Designing a nanobody against dihydroneopterin aldolase

The target was 7,8-dihydroneopterin aldolase from Marinicella, an enzyme of folate biosynthesis. The site was a mostly helical surface that mixed charged side chains with aromatic and small hydrophobic ones.

Target sequence: MDAITIENFRADTTIGVHDWEQQQKQPIIVNLRLECDCQEAADSDNIADALDYFTLTEHLKAFLAHNKCALIEYLAQQLIDEIFKVFPKVMAIDLHLQKPEAINNALVGVKLHRQR

Starting nanobody: QVQLQESGGGLVQPGGSLRLSCAASGSSIENFRFGWYRQDPGKGRELVALIYPSGTIVYAGSVKGRFTISRDNAKNTVYLEMSSLKPEDTAVYYCNAVLYRPGKRPEDFWGQGTQVTVSS

This is the structural model for those sequences.
Amino acid sequence: MDAITIENFRADTTIGVHDWEQQQKQPIIVNLRLECDCQEAADSDNIADALDYFTLTEHLKAFLAHNKCALIEYLAQQLIDEIFKVFPKVMAIDLHLQKPEAINNALVGVKLHRQR
Amino acid sequence: QVQLQESGGGLVQPGGSLRLSCAASGSSIENFRFGWYRQDPGKGRELVALIYPSGTIVYAGSVKGRFTISRDNAKNTVYLEMSSLKPEDTAVYYCNAVLYRPGKRPEDFWGQGTQVTVSS
């Protein structure tokens, strides 16, 4: 299946089970593989036929800026739900969310795969 | 709990303008994210614009520069000002409200939709 990729998307959000984490934002890193049929855009060279990844990244940045939750699993699922809700061309999502400041000497993350 | 009622749709010529309203009842709206979505026949419902409680706004690329979303918390109403309308803007337009609660799935509310038709 054709896909659009967005790699190393960085944003700040409120995430964590501790009270001090809920009082501030911390960086996260998101990698996305968005399955969508690219044939129409490939045939037409018309931006209207393509997945609007600029609007998608602006949407996710805004969503994450207003997000407040505890678990990276929950946040990853909410991101997927938002993409499916807003971008009807996306048929399946591979998402890798990392919380780089969670552990001093490790990079903790979650990987989810979901289909419509 | 929250009920949404769209109004302001109709028939308009290309290049014209319309103002859509989304009146909310059952709760104050200051803490909700609002959005306008539209649905073409035979296609999925797509984003038009979002407005967050902070005032942060996101537009779909196809409407940026032509449409403006705003909110009036005192009137419990969200607006979509549409200008330079094109035939491809023809769709049913839906208002969406979202309440995010810690530890729970987001709560979505939808209006019934209002038809916008752009044709000569």

All structures, and all judgments of stronger or weaker binding, were computed rather than measured. A script chose the substitutions, and each mutant was built on and compared with the current lead, the best design so far. Substitutions were always in the nanobody, numbered here sequentially rather than by an antibody scheme.

The first mutant combined Thr56→Lys, Val98→Phe and Arg105→Lys. Thr56 in CDR2 had grazed the target's Ala62 and His66. In CDR3, Val98 had grazed target Lys85, and Arg105 had formed a salt bridge with target Asp81. The predicted interaction lost much of its strength against the starting design. No reliable binding pose emerged, so crowding by phenylalanine and lysine's shorter reach remained guesses.

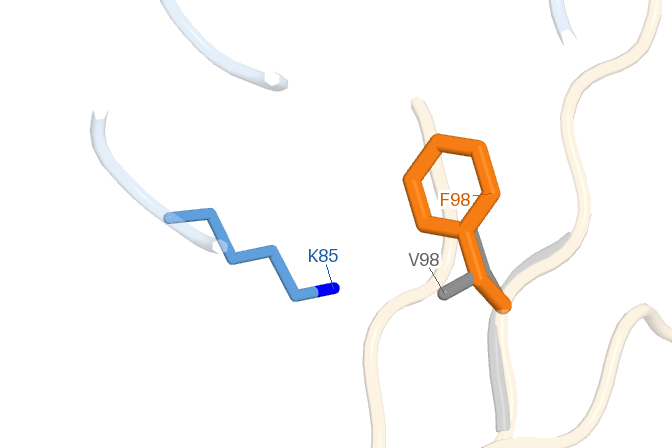
Val98→Phe near target Lys85, overlaid on the earlier pose, with the old side chain gray, the new one orange and the target blue. In every panel, a dashed line is a polar contact in that particular model; the text follows the consensus of the predictions, so the two can differ.

Next came Arg33→Asn, Tyr52→Leu and Tyr100→Asn. Arg33 in CDR1 had paired with target Glu82, close to the like-charged Lys85. Tyr52 in CDR2 had rested against target Ala62, Phe63 and His66 and hydrogen-bonded to Phe63's backbone, while Tyr100 in CDR3 had touched Phe63 and hydrogen-bonded to Glu82. The modelled grip loosened sharply. The nanobody could not be placed with confidence, plausibly because a charge pair and both rings vanished together.

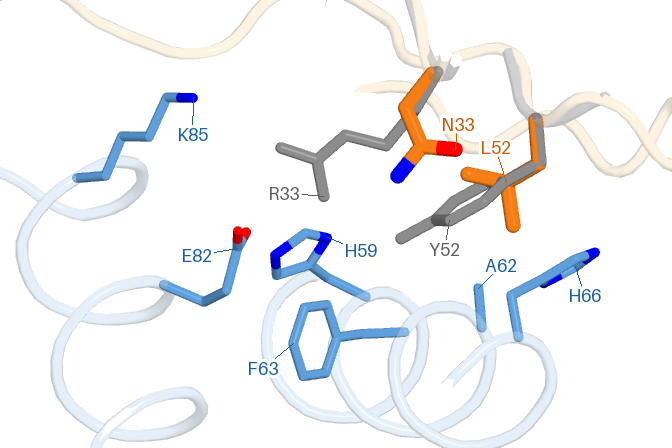
Tyr52→Leu and Arg33→Asn, overlaid on the earlier pose, near target Phe63, His66 and Glu82.

Ser54→Met and Asp108→Gly replaced a CDR2 hydrogen bond partner of target His66 and a CDR3 salt bridge partner of target Lys85. As I read the prediction, this was a large loss for binding. The complex was too uncertain to inspect, but glycine cannot form a salt bridge and methionine hydrogen-bonds poorly.

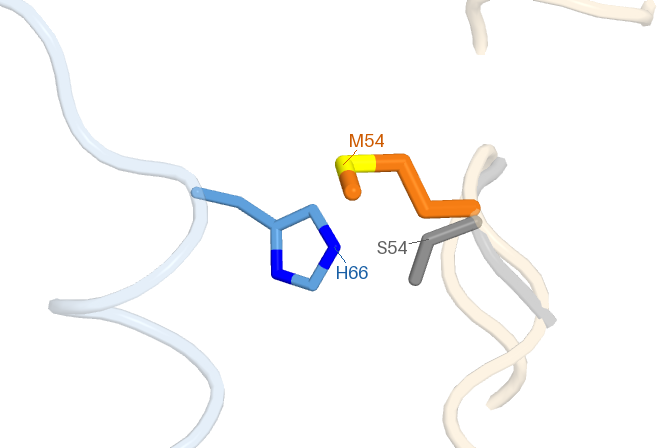
Ser54→Met beside target His66, overlaid on the earlier pose.

Tyr100→Phe and Lys104→Arg both fell in CDR3, where the tyrosine had met target Phe63 and Glu82 and the lysine's backbone had hydrogen-bonded to target Tyr74. With these changes, predicted affinity rose, and the mutant became the current lead. Phe100 stayed against Phe63 without the bond to Glu82, and Arg104 kept the backbone bond. The hydroxyl seemed dispensable, though the contacts did not explain the gain.

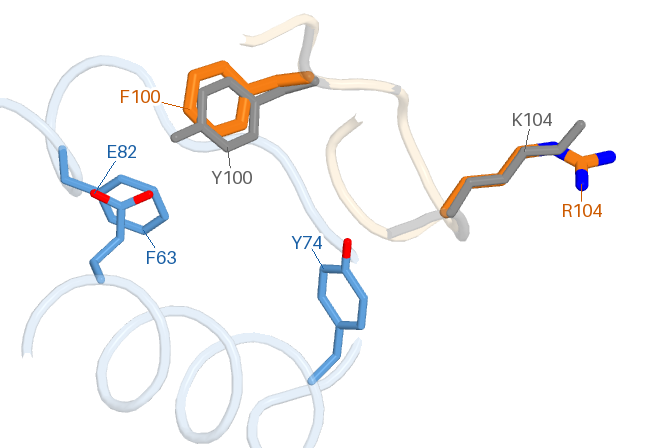
Tyr100→Phe and Lys104→Arg with target Phe63, Tyr74 and Glu82.

Tyr52→Asn changed the ring lying across target Ala62, Phe63 and His66, while Asn96→Asp changed a CDR3 residue hydrogen-bonded to target Lys85. The computed interaction was far weaker than the current lead's, with no dependable pose. Aspartate could in principle pair with lysine, which made the missing ring the likelier cause.

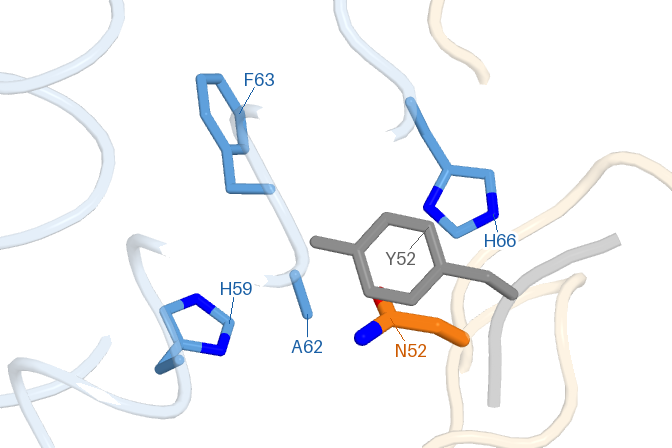
Tyr52→Asn with target His59, Ala62, Phe63 and His66.

Arg33→Val and Val98→Ala shortened the partner of target Glu82 and a residue at the fringe of target Lys85. The predicted grip became much looser. Val33 found no lasting contact, whereas Ala98 still brushed Lys85, pointing to the lost salt bridge as the probable cost.

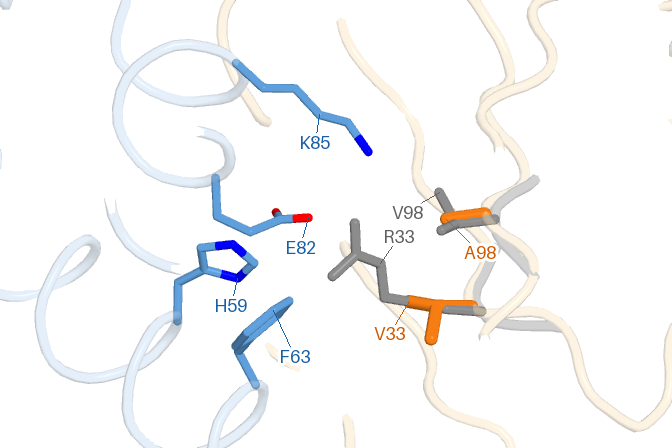
Arg33→Val and Val98→Ala with target Glu82 and Lys85.

Arg101→Glu and Arg104→Lys sat near target Tyr74, which Arg101 had skimmed and Arg104 had held through its backbone. I read the computed result as a loss for binding. Lys104 kept the backbone bond, but Glu101 made no stable contact, and the nanobody's Asn96 lost its hydrogen bond to target Lys85. Either the charge reversal or the return to lysine may have unsettled CDR3.

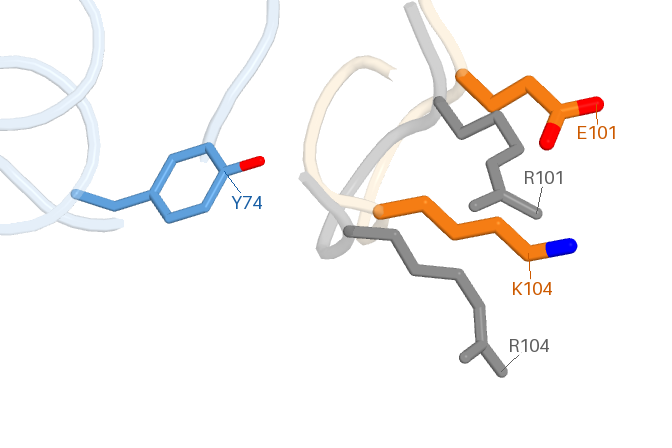
Arg104→Lys and Arg101→Glu around target Tyr74.

Arg33→Trp and Thr56→Leu put hydrophobic side chains where the nanobody had bridged to target Glu82 and lightly touched target Ala62. Expected affinity fell steeply. No convincing pose was found, perhaps because tryptophan brought bulk without the charge to answer Glu82.

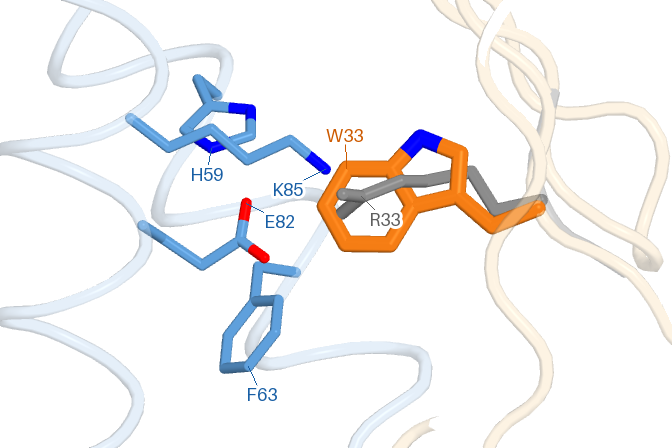
Arg33→Trp near target Glu82 and Lys85, overlaid on the earlier pose.

Arg33→His, again opposite target Glu82, came with Tyr59→Phe, at a CDR2 position that had only just reached target Thr55. The modelled interaction lost a great deal of strength, and its geometry was uncertain. Histidine, shorter than arginine and mostly neutral, was probably a poor stand-in.

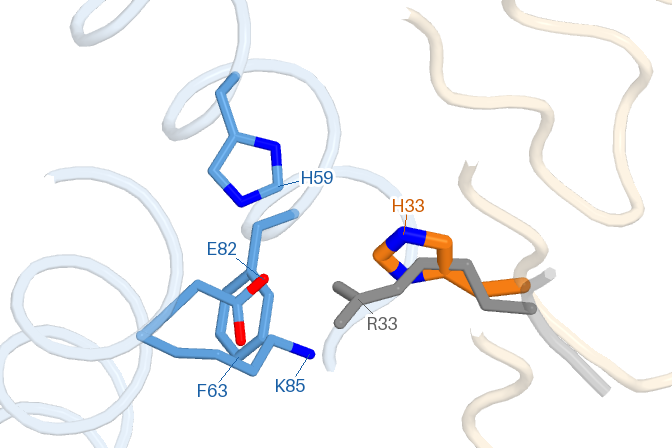
Arg33→His with target His59, Phe63, Glu82 and Lys85.

Arg33→Leu, Ser54→His and Arg105→Ala followed. The arginines had paired with target Glu82 and Asp81, while Ser54 had no persistent contact in the current lead. The computed grip slackened greatly, leaving no trustworthy pose. Stripping these neighbouring acids of their partners was the likely reason.

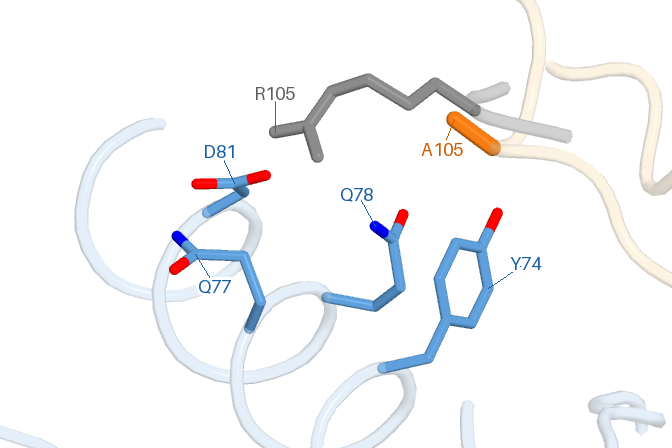
Arg105→Ala with target Tyr74, Gln77, Gln78 and Asp81.

Tyr52→Arg and Ser54→Ala replaced the ring on target Ala62, Phe63 and His66 and the unengaged serine nearby. To my eye, the prediction was a heavy loss for binding. New contacts could not be assigned, but a flexible, charged arginine seemed ill suited to a patch that had accommodated a flat ring.

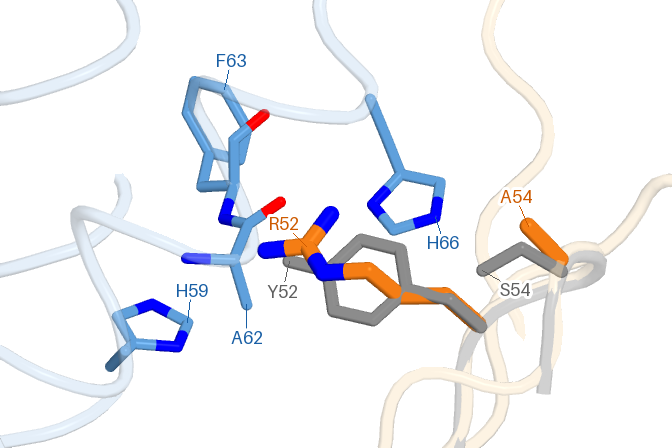
Tyr52→Arg and Ser54→Ala, overlaid on the earlier pose, near target Ala62, Phe63 and His66.

Ser54→Asp altered that same idle serine, and Phe100→Tyr returned a hydroxyl to the ring against target Phe63. Through this pair, predicted affinity rose, and the mutant became the current lead. Asp54 pressed against target His66 and hydrogen-bonded to it, and Tyr100 regained its bond to target Glu82. A carboxylate suits histidine, and these bonds apparently outweighed the packing lost between nanobody Tyr52 and target Phe63, and between nanobody Val58 and target His59.

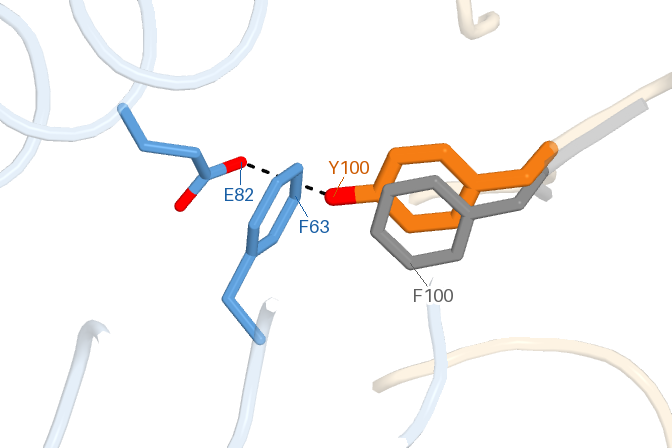
Phe100→Tyr with target Phe63 and Glu82.

Arg33→Asn and Asp54→Glu changed the partners of target Glu82 and His66. The predicted interaction weakened greatly against the current lead. Glu54 kept only the hydrogen bond to His66, and Asn33 held nothing steadily. Nearby contacts shifted too: nanobody Tyr52 traded its bond to the backbone of target Phe63 for one to target His59, and nanobody Gly61 let go of target Thr55. As before, the missing arginine was the main suspect.

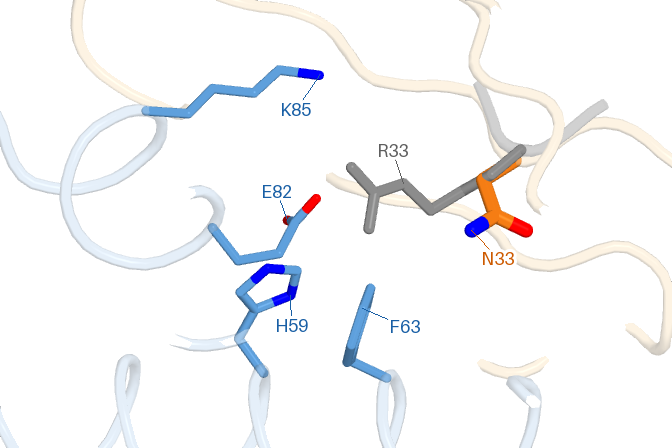
Arg33→Asn with target His59, Phe63, Glu82 and Lys85.

Thr56→Glu, Tyr59→Glu and Tyr100→Phe came together. Thr56 by then rested on target His66, Tyr59 skimmed target Thr55, and Tyr100 met target Phe63 and Glu82. The modelled grip tightened, making this the current lead. Glu56 lay across target Ala62 and His66, Glu59 remained peripheral, and Phe100 kept only its packing. Nanobody Val58 also returned to target His59. Broader CDR2 packing may have helped, though no substitution could be credited alone.

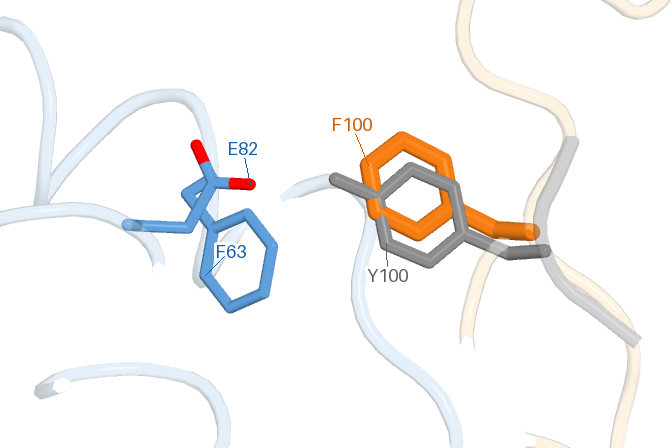
Tyr100→Phe with target Phe63 and Glu82.

Val58→Pro and Asn96→Leu replaced the valine on target His59 and the amide bonded to target Lys85. I took the computed outcome as a major loss for binding. Pro58 touched target Ala62 instead, and Leu96 leaned on Lys85 without a hydrogen bond. Although nanobody Arg105 gained a backbone bond to target Tyr74, framework residues Tyr37, Glu46 and Gly61 lost contact with target Val86, Pro88 and Asp52, respectively, suggesting that the nanobody had shifted.

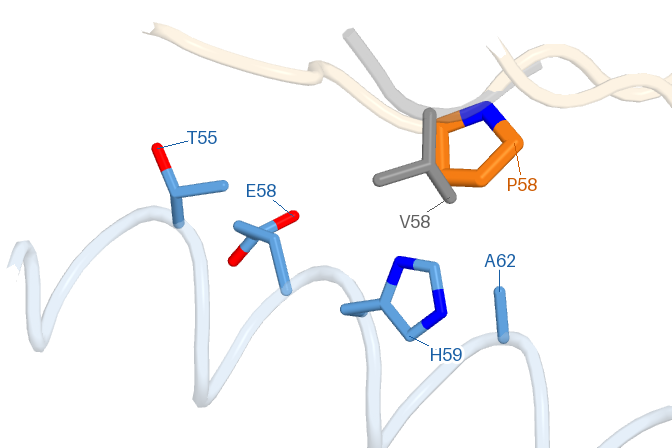
Val58→Pro with target Thr55, Glu58, His59 and Ala62.

Val58→Ile and Glu59→Tyr enlarged the residues resting on target His59 and brushing target Thr55. With this modification, predicted affinity fell. Ile58 met target Glu58 and Ala62 rather than His59, while Tyr59 still hardly reached Thr55. The extra carbon at position 58 may have fitted less well, or the lost charge at 59 may have mattered.

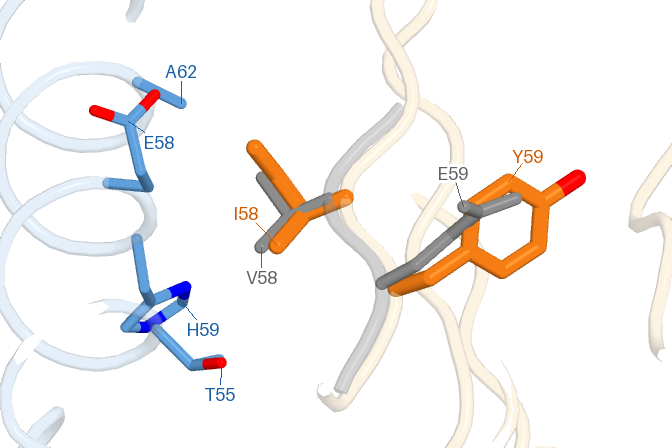
Val58→Ile and Glu59→Tyr with target Thr55, Glu58, His59 and Ala62.

The best design overall was therefore the fourteenth mutant, which carried Ser54→Asp, Thr56→Glu, Tyr59→Glu, Tyr100→Phe and Lys104→Arg. It was predicted to bind far better than the starting nanobody, with a confidently modelled interface.

Final sequence: QVQLQESGGGLVQPGGSLRLSCAASGSSIENFRFGWYRQDPGKGRELVALIYPDGEIVEAGSVKGRFTISRDNAKNTVYLEMSSLKPEDTAVYYCNAVLFRPGRRPEDFWGQGTQVTVSS

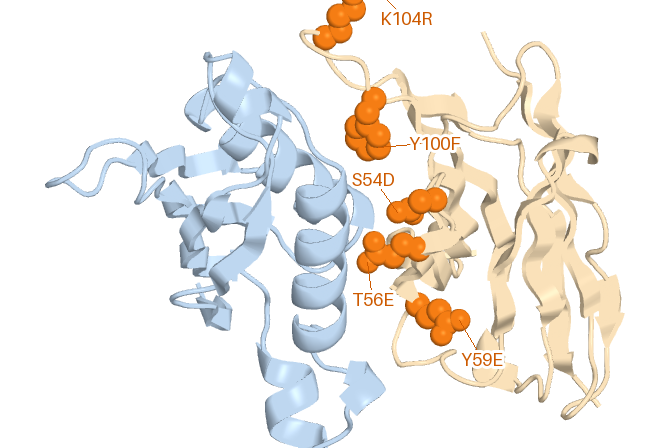
The final complex, with the target pale blue, the nanobody pale orange and the side chains that differ from the start as orange spheres.

The predictions favored a binder that answered the target's charged stretch: Arg33 for target Glu82, Arg105 for target Asp81, and Asp108 and Asn96 for target Lys85. They also favored aromatic rings near target Phe63, with tyrosine at binder position 52 and either phenylalanine or tyrosine at 100. In CDR2, the preferred combination set Asp54 and Glu56 against target His66 and a compact Val58 against target His59, while framework Tyr37 and Leu47 covered target Val86.

The changes to avoid were those that removed charged partners or the ring at position 52. Every mutant that replaced the nanobody's Arg33 or Tyr52 was predicted to bind far worse, and those with proline or isoleucine at 58 also lost ground. Because substitutions always came in groups, these recurring patterns were better evidence than any single mutant.